# Reading an interface: a minibinder against a PadR-like regulator

The starting design is a 67-residue minibinder with two helices, and the calculation cannot say with confidence where it sits on its target, a PadR-like family transcriptional regulator from Actinomycetota. All structures and binding outcomes here are computed, not measured.

Target sequence: MNFTENPQEPSYFVLAALLGGPLHGYAVIKRVTELSDERVTLAAGSLYSVIDRLLGEGLITADGEEIVNGRARRYYRLTDEGHRVLAEEADRLARAARVVMDRLPHRSFPQGSTHQPSIARIRPA

Starting binder: SHEEKVEKDKEFIDAIMGQAQDSLDDKREENKKLGTKETKKAYKSFKKLFNDLRKLFGKELEELKAQ

A model of the two together, with the target as the first chain:
């Protein structure tokens, strides 16, 4: 199974990006790229779709605007429900990983990522 | 309609590219003022991301218009 092609992965990283506080759209893209070790770089349409869906699900919300160089920047933040959903998904992933890691001799950490950088355009389904 | 989808995507792209441009401008000015290895590296990194996003979003818009 190829986890990098999971349609849910961009939503997870968008939520994770917002753990540190509110971010605007460019900052979300930058943080998602960092958190995924450059495996996920969101195209604009994908980011728009993910944000729109997460707003509609009540997992994120608009967090005001700031004027920078004469332009408004819209910020987004996690809601309480967004924090809860993210924590549940993170716990689920950790438990799934433990099933495998407990059975791998001589290892404390997974060795699953590759060195080849890629730009993954992931569309919500 | 298709034309409405293209216009919404373009508006969103323009907003993100404006934010990216502002960030790049900030790093350019910081490097111009301080001129250290660290500020030069940061500027180059932000410039690369800006160019990568410009290419990615440009291709996205072309694909939408070709429908």

Each round makes a substitution in the working design, the best binder so far, and compares the variant with it.

## Round 1: E63F

Q: What happens when E63F puts an aromatic ring in place of a glutamate near the end of the binder's second helix?

A: The variant is predicted to bind worse, so the starting design stays. Neither version has a reliable placement on the target, which leaves no contacts to explain the result.

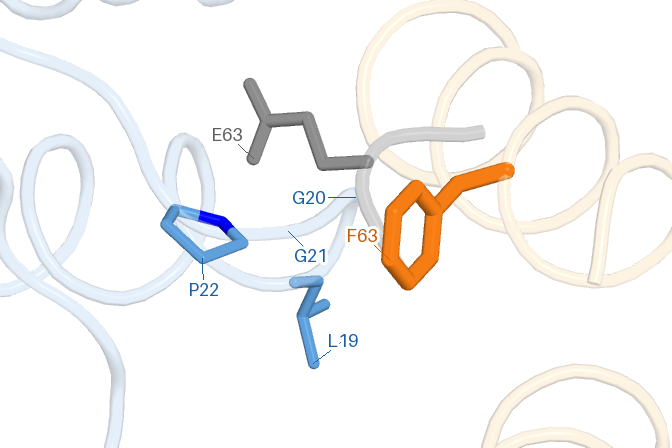
E63F near target L19, G20, G21 and P22, with the old binder laid onto the new pose, the old side chain gray, the new one orange and target residues blue. The close-ups each come from a single predicted structure, whose polar contacts are dashed; some don't hold up in repeat predictions, and the text doesn't count them.

## Round 2: D22T

Q: In the binder's first helix, D22T trades a negative charge for a small hydroxyl-bearing side chain. How does it fare?

A: The calculation disfavors it, and D22 is kept. The binding geometry remains uncertain, so the loss cannot be traced to a particular interaction.

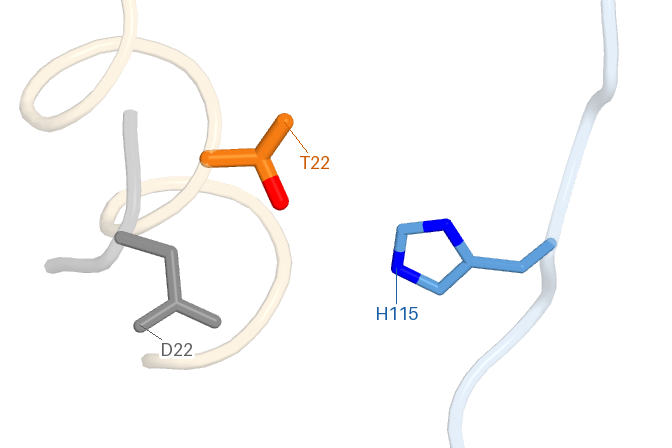
D22T and target H115, with the old binder superimposed on the new pose.

## Round 3: D22M

Q: What about D22M, which offers a longer, nonpolar side chain at the same position?

A: Predicted affinity is again lower, and D22 stays. There is still no dependable pose. Both replacements remove a negative charge, which hints that the charge is useful.

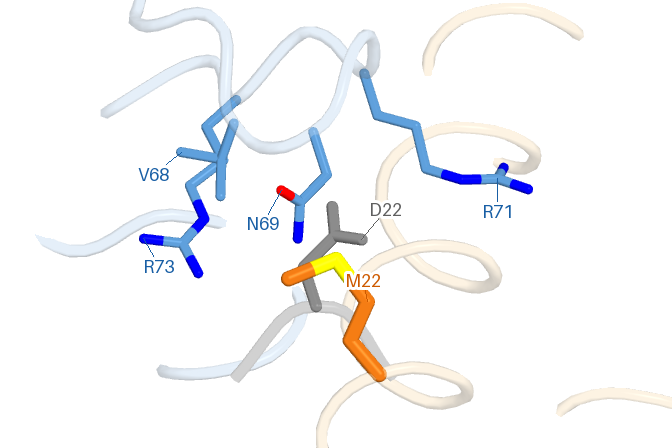
D22M with target V68, N69, R71 and R73.

## Round 4: L53P

Q: L53P places a proline within the binder's second helix. What follows?

A: The substitution is predicted to be deleterious and is dropped. No trustworthy contacts are available, but proline lacks the backbone NH used in helical hydrogen bonds and may disturb the fold.

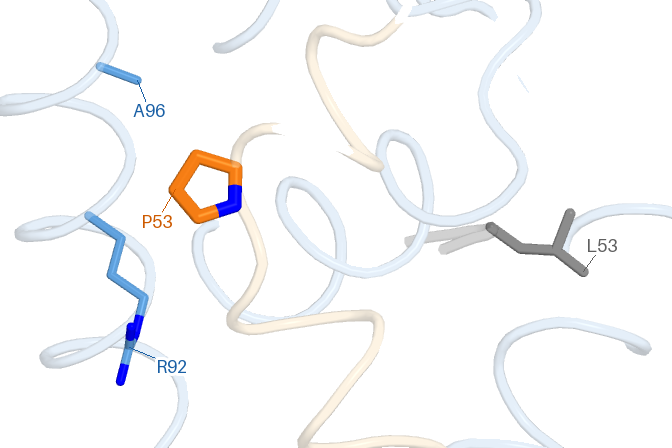
L53P near target R92 and A96, with the old binder overlaid on the new pose.

## Round 5: F12K

Q: How does the design respond to F12K, an aromatic ring exchanged for a positive charge in the first helix?

A: It is inferior by the score, so F12 remains. With neither binder placed convincingly, contacts offer no explanation.

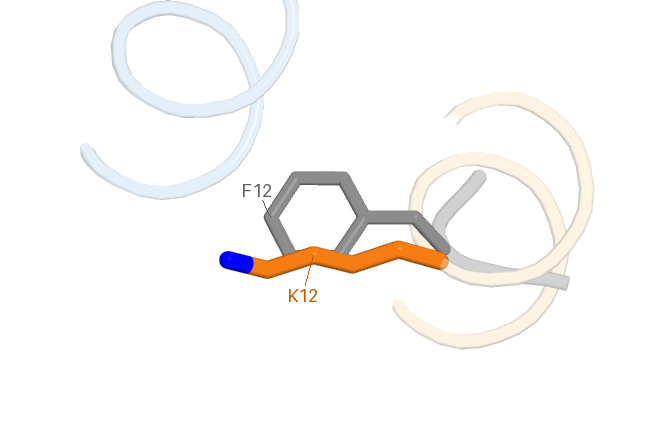
F12K, with the old binder laid onto the new pose and no target residue close enough to draw.

## Round 6: F12E

Q: Does the opposite charge, F12E, give a different answer?

A: This variant is also predicted to bind worse and is set aside. Its placement is unresolved too, but since both charges are disfavored, losing the hydrophobic ring is a plausible common cause.

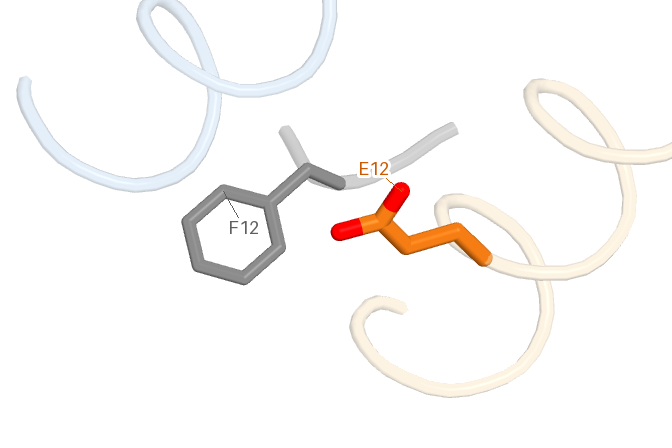
F12E, with the old binder overlaid on the new pose and no target residue within drawing distance.

## Round 7: F46E

Q: F46E makes the same chemical exchange in the binder's second helix. What does it do there?

A: Predicted affinity is far higher, and this becomes the working design. The binder now takes a well-defined pose, in which E46 hydrogen-bonds to target Y26, rests against it, and forms a salt bridge with target K30. Phenylalanine can form neither polar interaction, so the carboxylate probably helps locate the binder on this target helix.

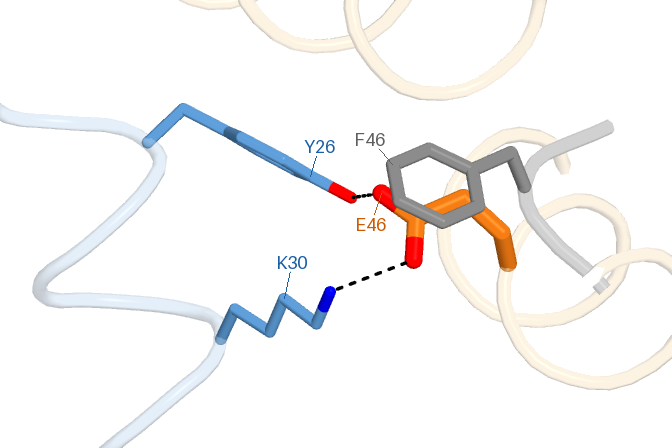
F46E with target Y26 and K30.

## Round 8: E46L

Q: Suppose E46L makes that side chain nonpolar while keeping roughly its size. What then?

A: The calculation strongly disfavors it, and E46 is retained. Leucine still lies against target K30, but the salt bridge and the contacts with target Y26 are gone. A close approach of like charges, binder K27 and target K30, also disappears, apparently without making up the loss. Bulk alone seems insufficient here.

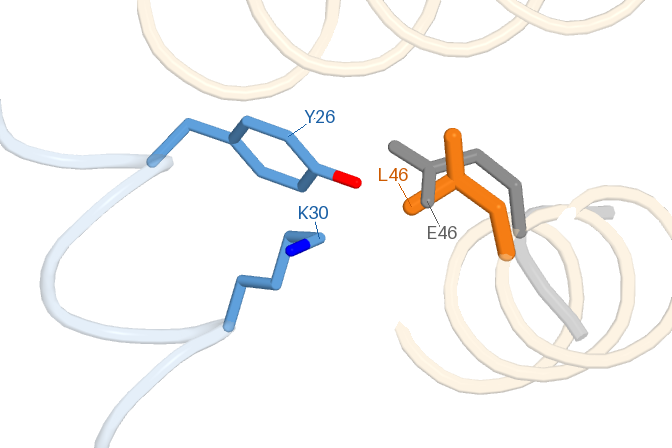
E46L beside target Y26 and K30.

## Round 9: E60D

Q: E60D shortens an acidic side chain in the binder's second helix by one methylene. Does it matter?

A: The variant is predicted to bind worse, so E60 stays. Both acids hydrogen-bond to the backbone of target A44 and G45, but only glutamate also packs against target A43 and A44. Binder F57 loses its contact with those alanines too. Binder I16 shifts from target I29 to G25 and A44, and binder D9 meets target Y48. The shorter acid may preserve its hydrogen bonds at the expense of nearby packing.

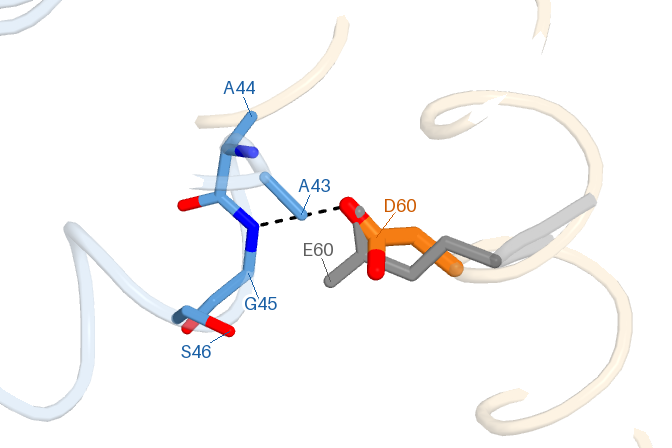
E60D with target A43, A44, G45 and S46.

## Round 10: L53K

Q: What is the effect of L53K, which gives the binder a flexible, charged side chain in place of leucine?

A: It is predicted to be roughly neutral, and the working design keeps L53. Leucine touches target Y26 and I29, whereas lysine touches only Y26. Binder E46 loses its hydrogen bond to target Y26, but binder Q19 gains one to the backbone of target G25, and binder K27 no longer crowds target K30. Binder I16 again trades target I29 for G25 and A44. These gains and losses may cancel.

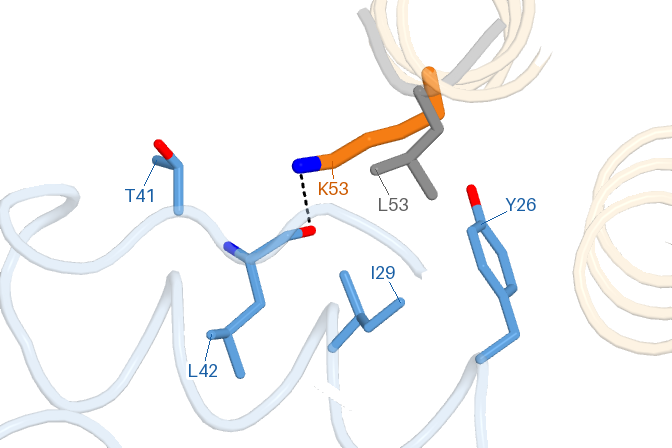
L53K among target Y26, I29, T41 and L42.

## Round 11: E46K

Q: E46K reverses the charge at binder position 46. What does the calculation make of it?

A: Predicted affinity is much lower, and E46 stays. Glutamate engages target Y26 and K30, while the lysine variant cannot be placed reliably at all. Repulsion from target K30 is a reasonable inference, though the phenylalanine and leucine variants suggest that simply lacking the acid is costly.

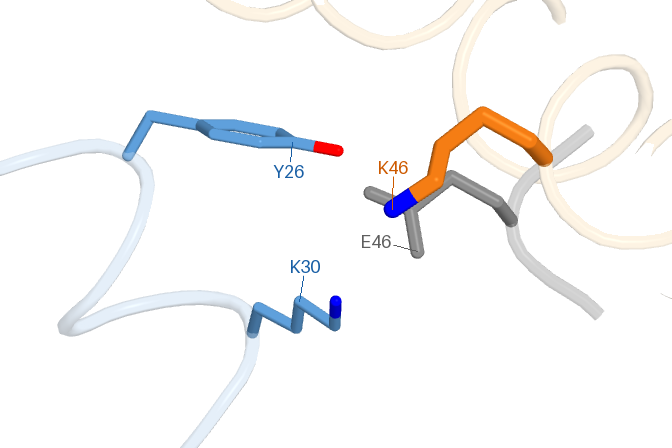
E46K with target Y26 and K30.

## Round 12: D52K

Q: D52K reverses a charge farther along the same binder helix. How does that turn out?

A: It is predicted to be beneficial and joins F46E in the working design. D52 has no consistent partner on the target, whereas K52 lies against target T41 and hydrogen-bonds to it. Salt bridges also appear between binder K48 and target E38 and between binder D22 and target R71, while binder I16 moves from target I29 to G25. Lysine's reach probably helps, as may removing an acid near target E38.

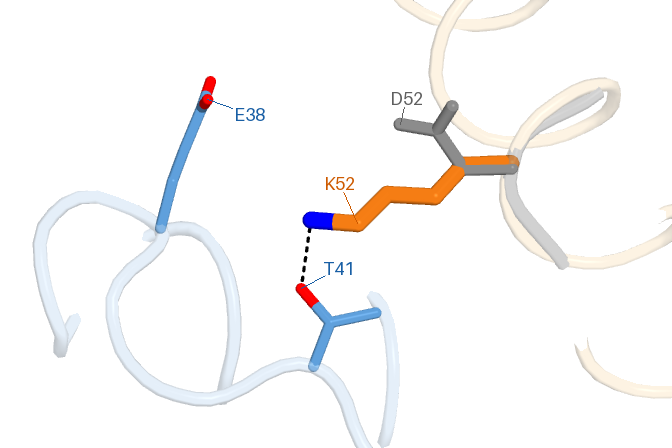
D52K with target E38 and T41.

## Round 13: E60L

Q: With E60L, a hydrophobic binder side chain faces the target's alanines. What is the result?

A: The variant is predicted to bind far worse and is discarded. Leucine only grazes target A44 and G45, and its side chain cannot accept the hydrogen bonds that their backbone offers glutamate. Binder K48 also loses its salt bridge to target E38, and binder L56 parts from target A43. Backbone NH groups are typically exposed at the start of a helix, which may explain why this patch suits an acid.

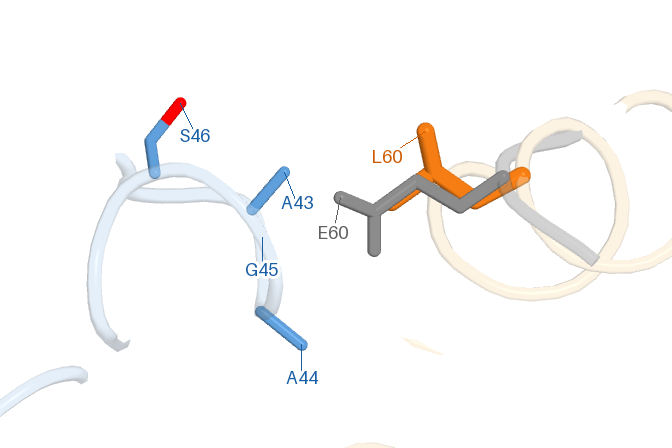
E60L near target A43, A44, G45 and S46.

## Round 14: L56V

Q: L56V keeps a binder position hydrophobic but makes it smaller. Does the prediction move?

A: The variant is inferior by the score, so L56 is kept. Both side chains contact target A43, and the contacts do not explain the difference. Valine's smaller surface or lower helix propensity could contribute.

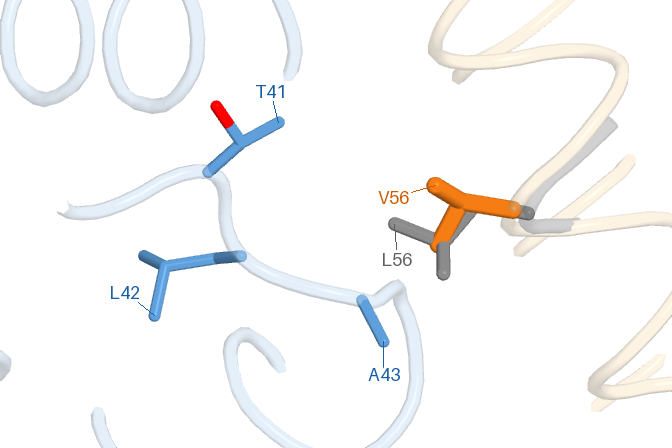
L56V with target T41, L42 and A43.

## Round 15: I16S

Q: Back in the binder's first helix, what comes of I16S, a change to a small polar residue?

A: It is predicted to be strongly deleterious, and I16 remains. Isoleucine nestles against target G25 and Y26, while serine makes only glancing contact with target Y26 and A44. The likely cost is hydrophobic packing that the short side chain cannot supply.

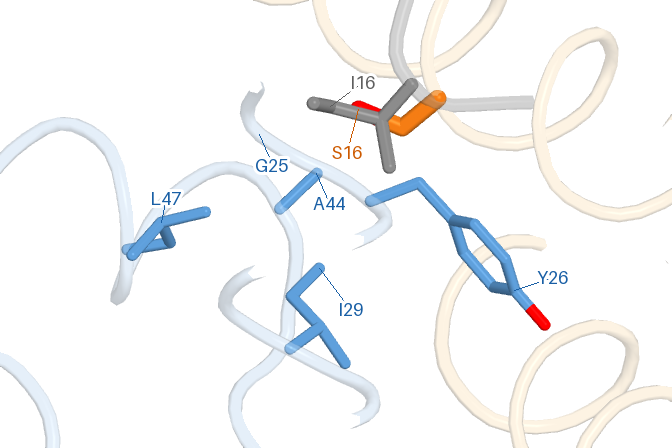
I16S among target G25, Y26, I29, A44 and L47.

## Round 16: K52R

Q: K52R exchanges one basic binder residue for another. Which does the calculation prefer?

A: Predicted affinity is about the same, so K52 stays. Arginine preserves the packing and hydrogen bond with target T41 and adds a hydrogen bond to the backbone of target E38. Either long, basic side chain seems adequate, and the extra bond brings no clear predicted gain.

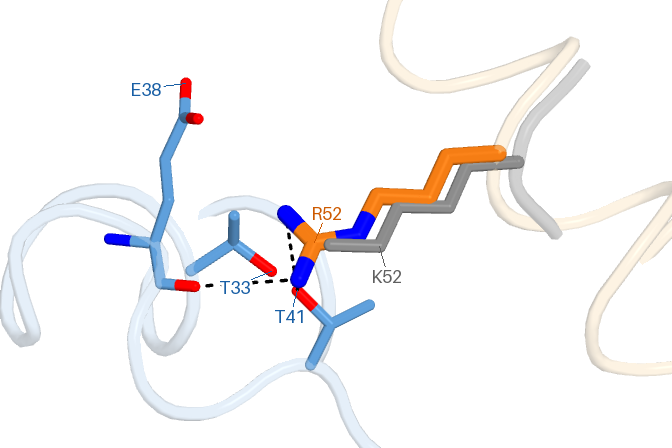
K52R with target T33, E38 and T41.

## Round 17: A15E

Q: A15E replaces a methyl group in the binder's first helix with a longer, acidic side chain. What happens?

A: The calculation favors it, and it enters the working design. Alanine makes no lasting contact, whereas glutamate forms a salt bridge with target R74 and a hydrogen bond to its backbone. Neighboring binder I16 also gains packing against target I29 and A44. The acid appears to have both the length and the charge to engage this arginine-rich target strand.

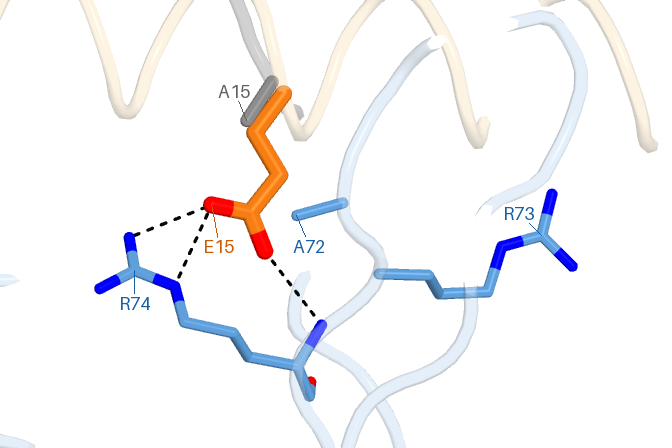
A15E with target A72, R73 and R74.

## Round 18: L49M

Q: L49M swaps a branched hydrophobic side chain in the binder for an unbranched one. How does it compare?

A: It is predicted to bind about equally well, and L49 is retained. Both residues rest against target Y26, but methionine contacts target T33 instead of K30, and binder E60 picks up contact with target A43. The position seems to tolerate either nonpolar shape.

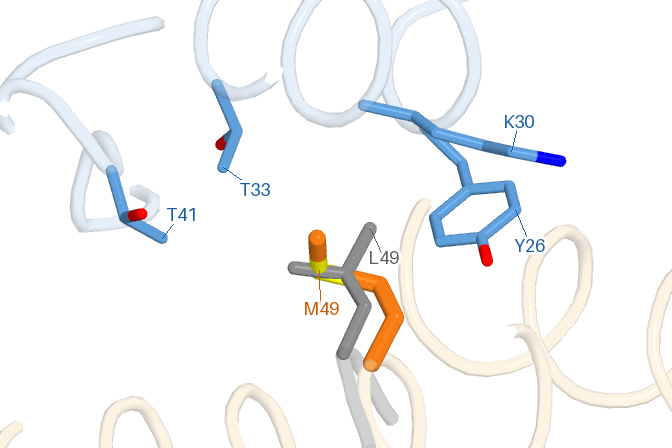
L49M with target Y26, K30, T33 and T41.

## The resulting design

The best design of the series carries A15E/F46E/D52K. It is predicted to bind far better than the start, and its interface is modelled with confidence.

Final binder: SHEEKVEKDKEFIDEIMGQAQDSLDDKREENKKLGTKETKKAYKSEKKLFNKLRKLFGKELEELKAQ

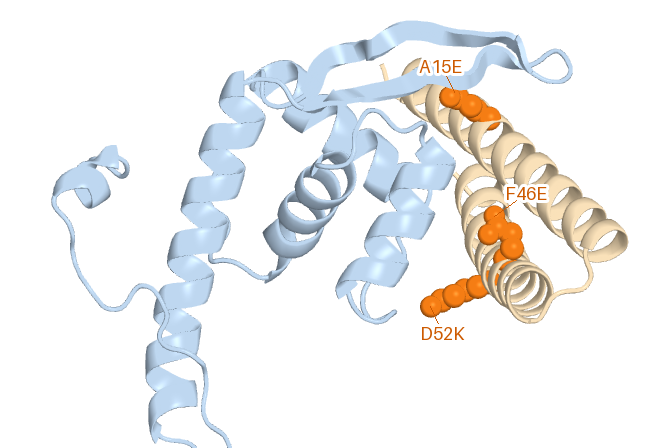
The whole final complex, with the target pale blue, the binder pale orange and the side chains changed by A15E/F46E/D52K as orange spheres.

## What this target wants from a binder

The predictions favor a hydrophobic center built from both binder helices. I16, L49 and L53 gather around target Y26, while L56 and F57 cover target A43, and F12 meets target A44, L47 and Y48. Substantial nonpolar side chains are preferred at binder positions 12, 16 and 56. There is more latitude at 49, which accepts methionine, and at 53, which accepts lysine.

Around that center, the calculation most clearly favors glutamate at binder position 46, facing target Y26 and K30, and at 60, reaching the backbone of target A44 and G45. It also favors glutamate at binder position 15 for target R74, a long basic residue at 52 for target T41, and aspartate at 22, which in the final model engages target N69 and R73.

The predictions argue against a nonpolar or positive residue at binder position 46, a shorter or nonpolar one at 60, serine at 16, valine at 56, a charge at 12, loss of the acid at 22, and proline at 53. They favor charged side chains where these can reach a complementary partner, with the hydrophobic packing between them left intact.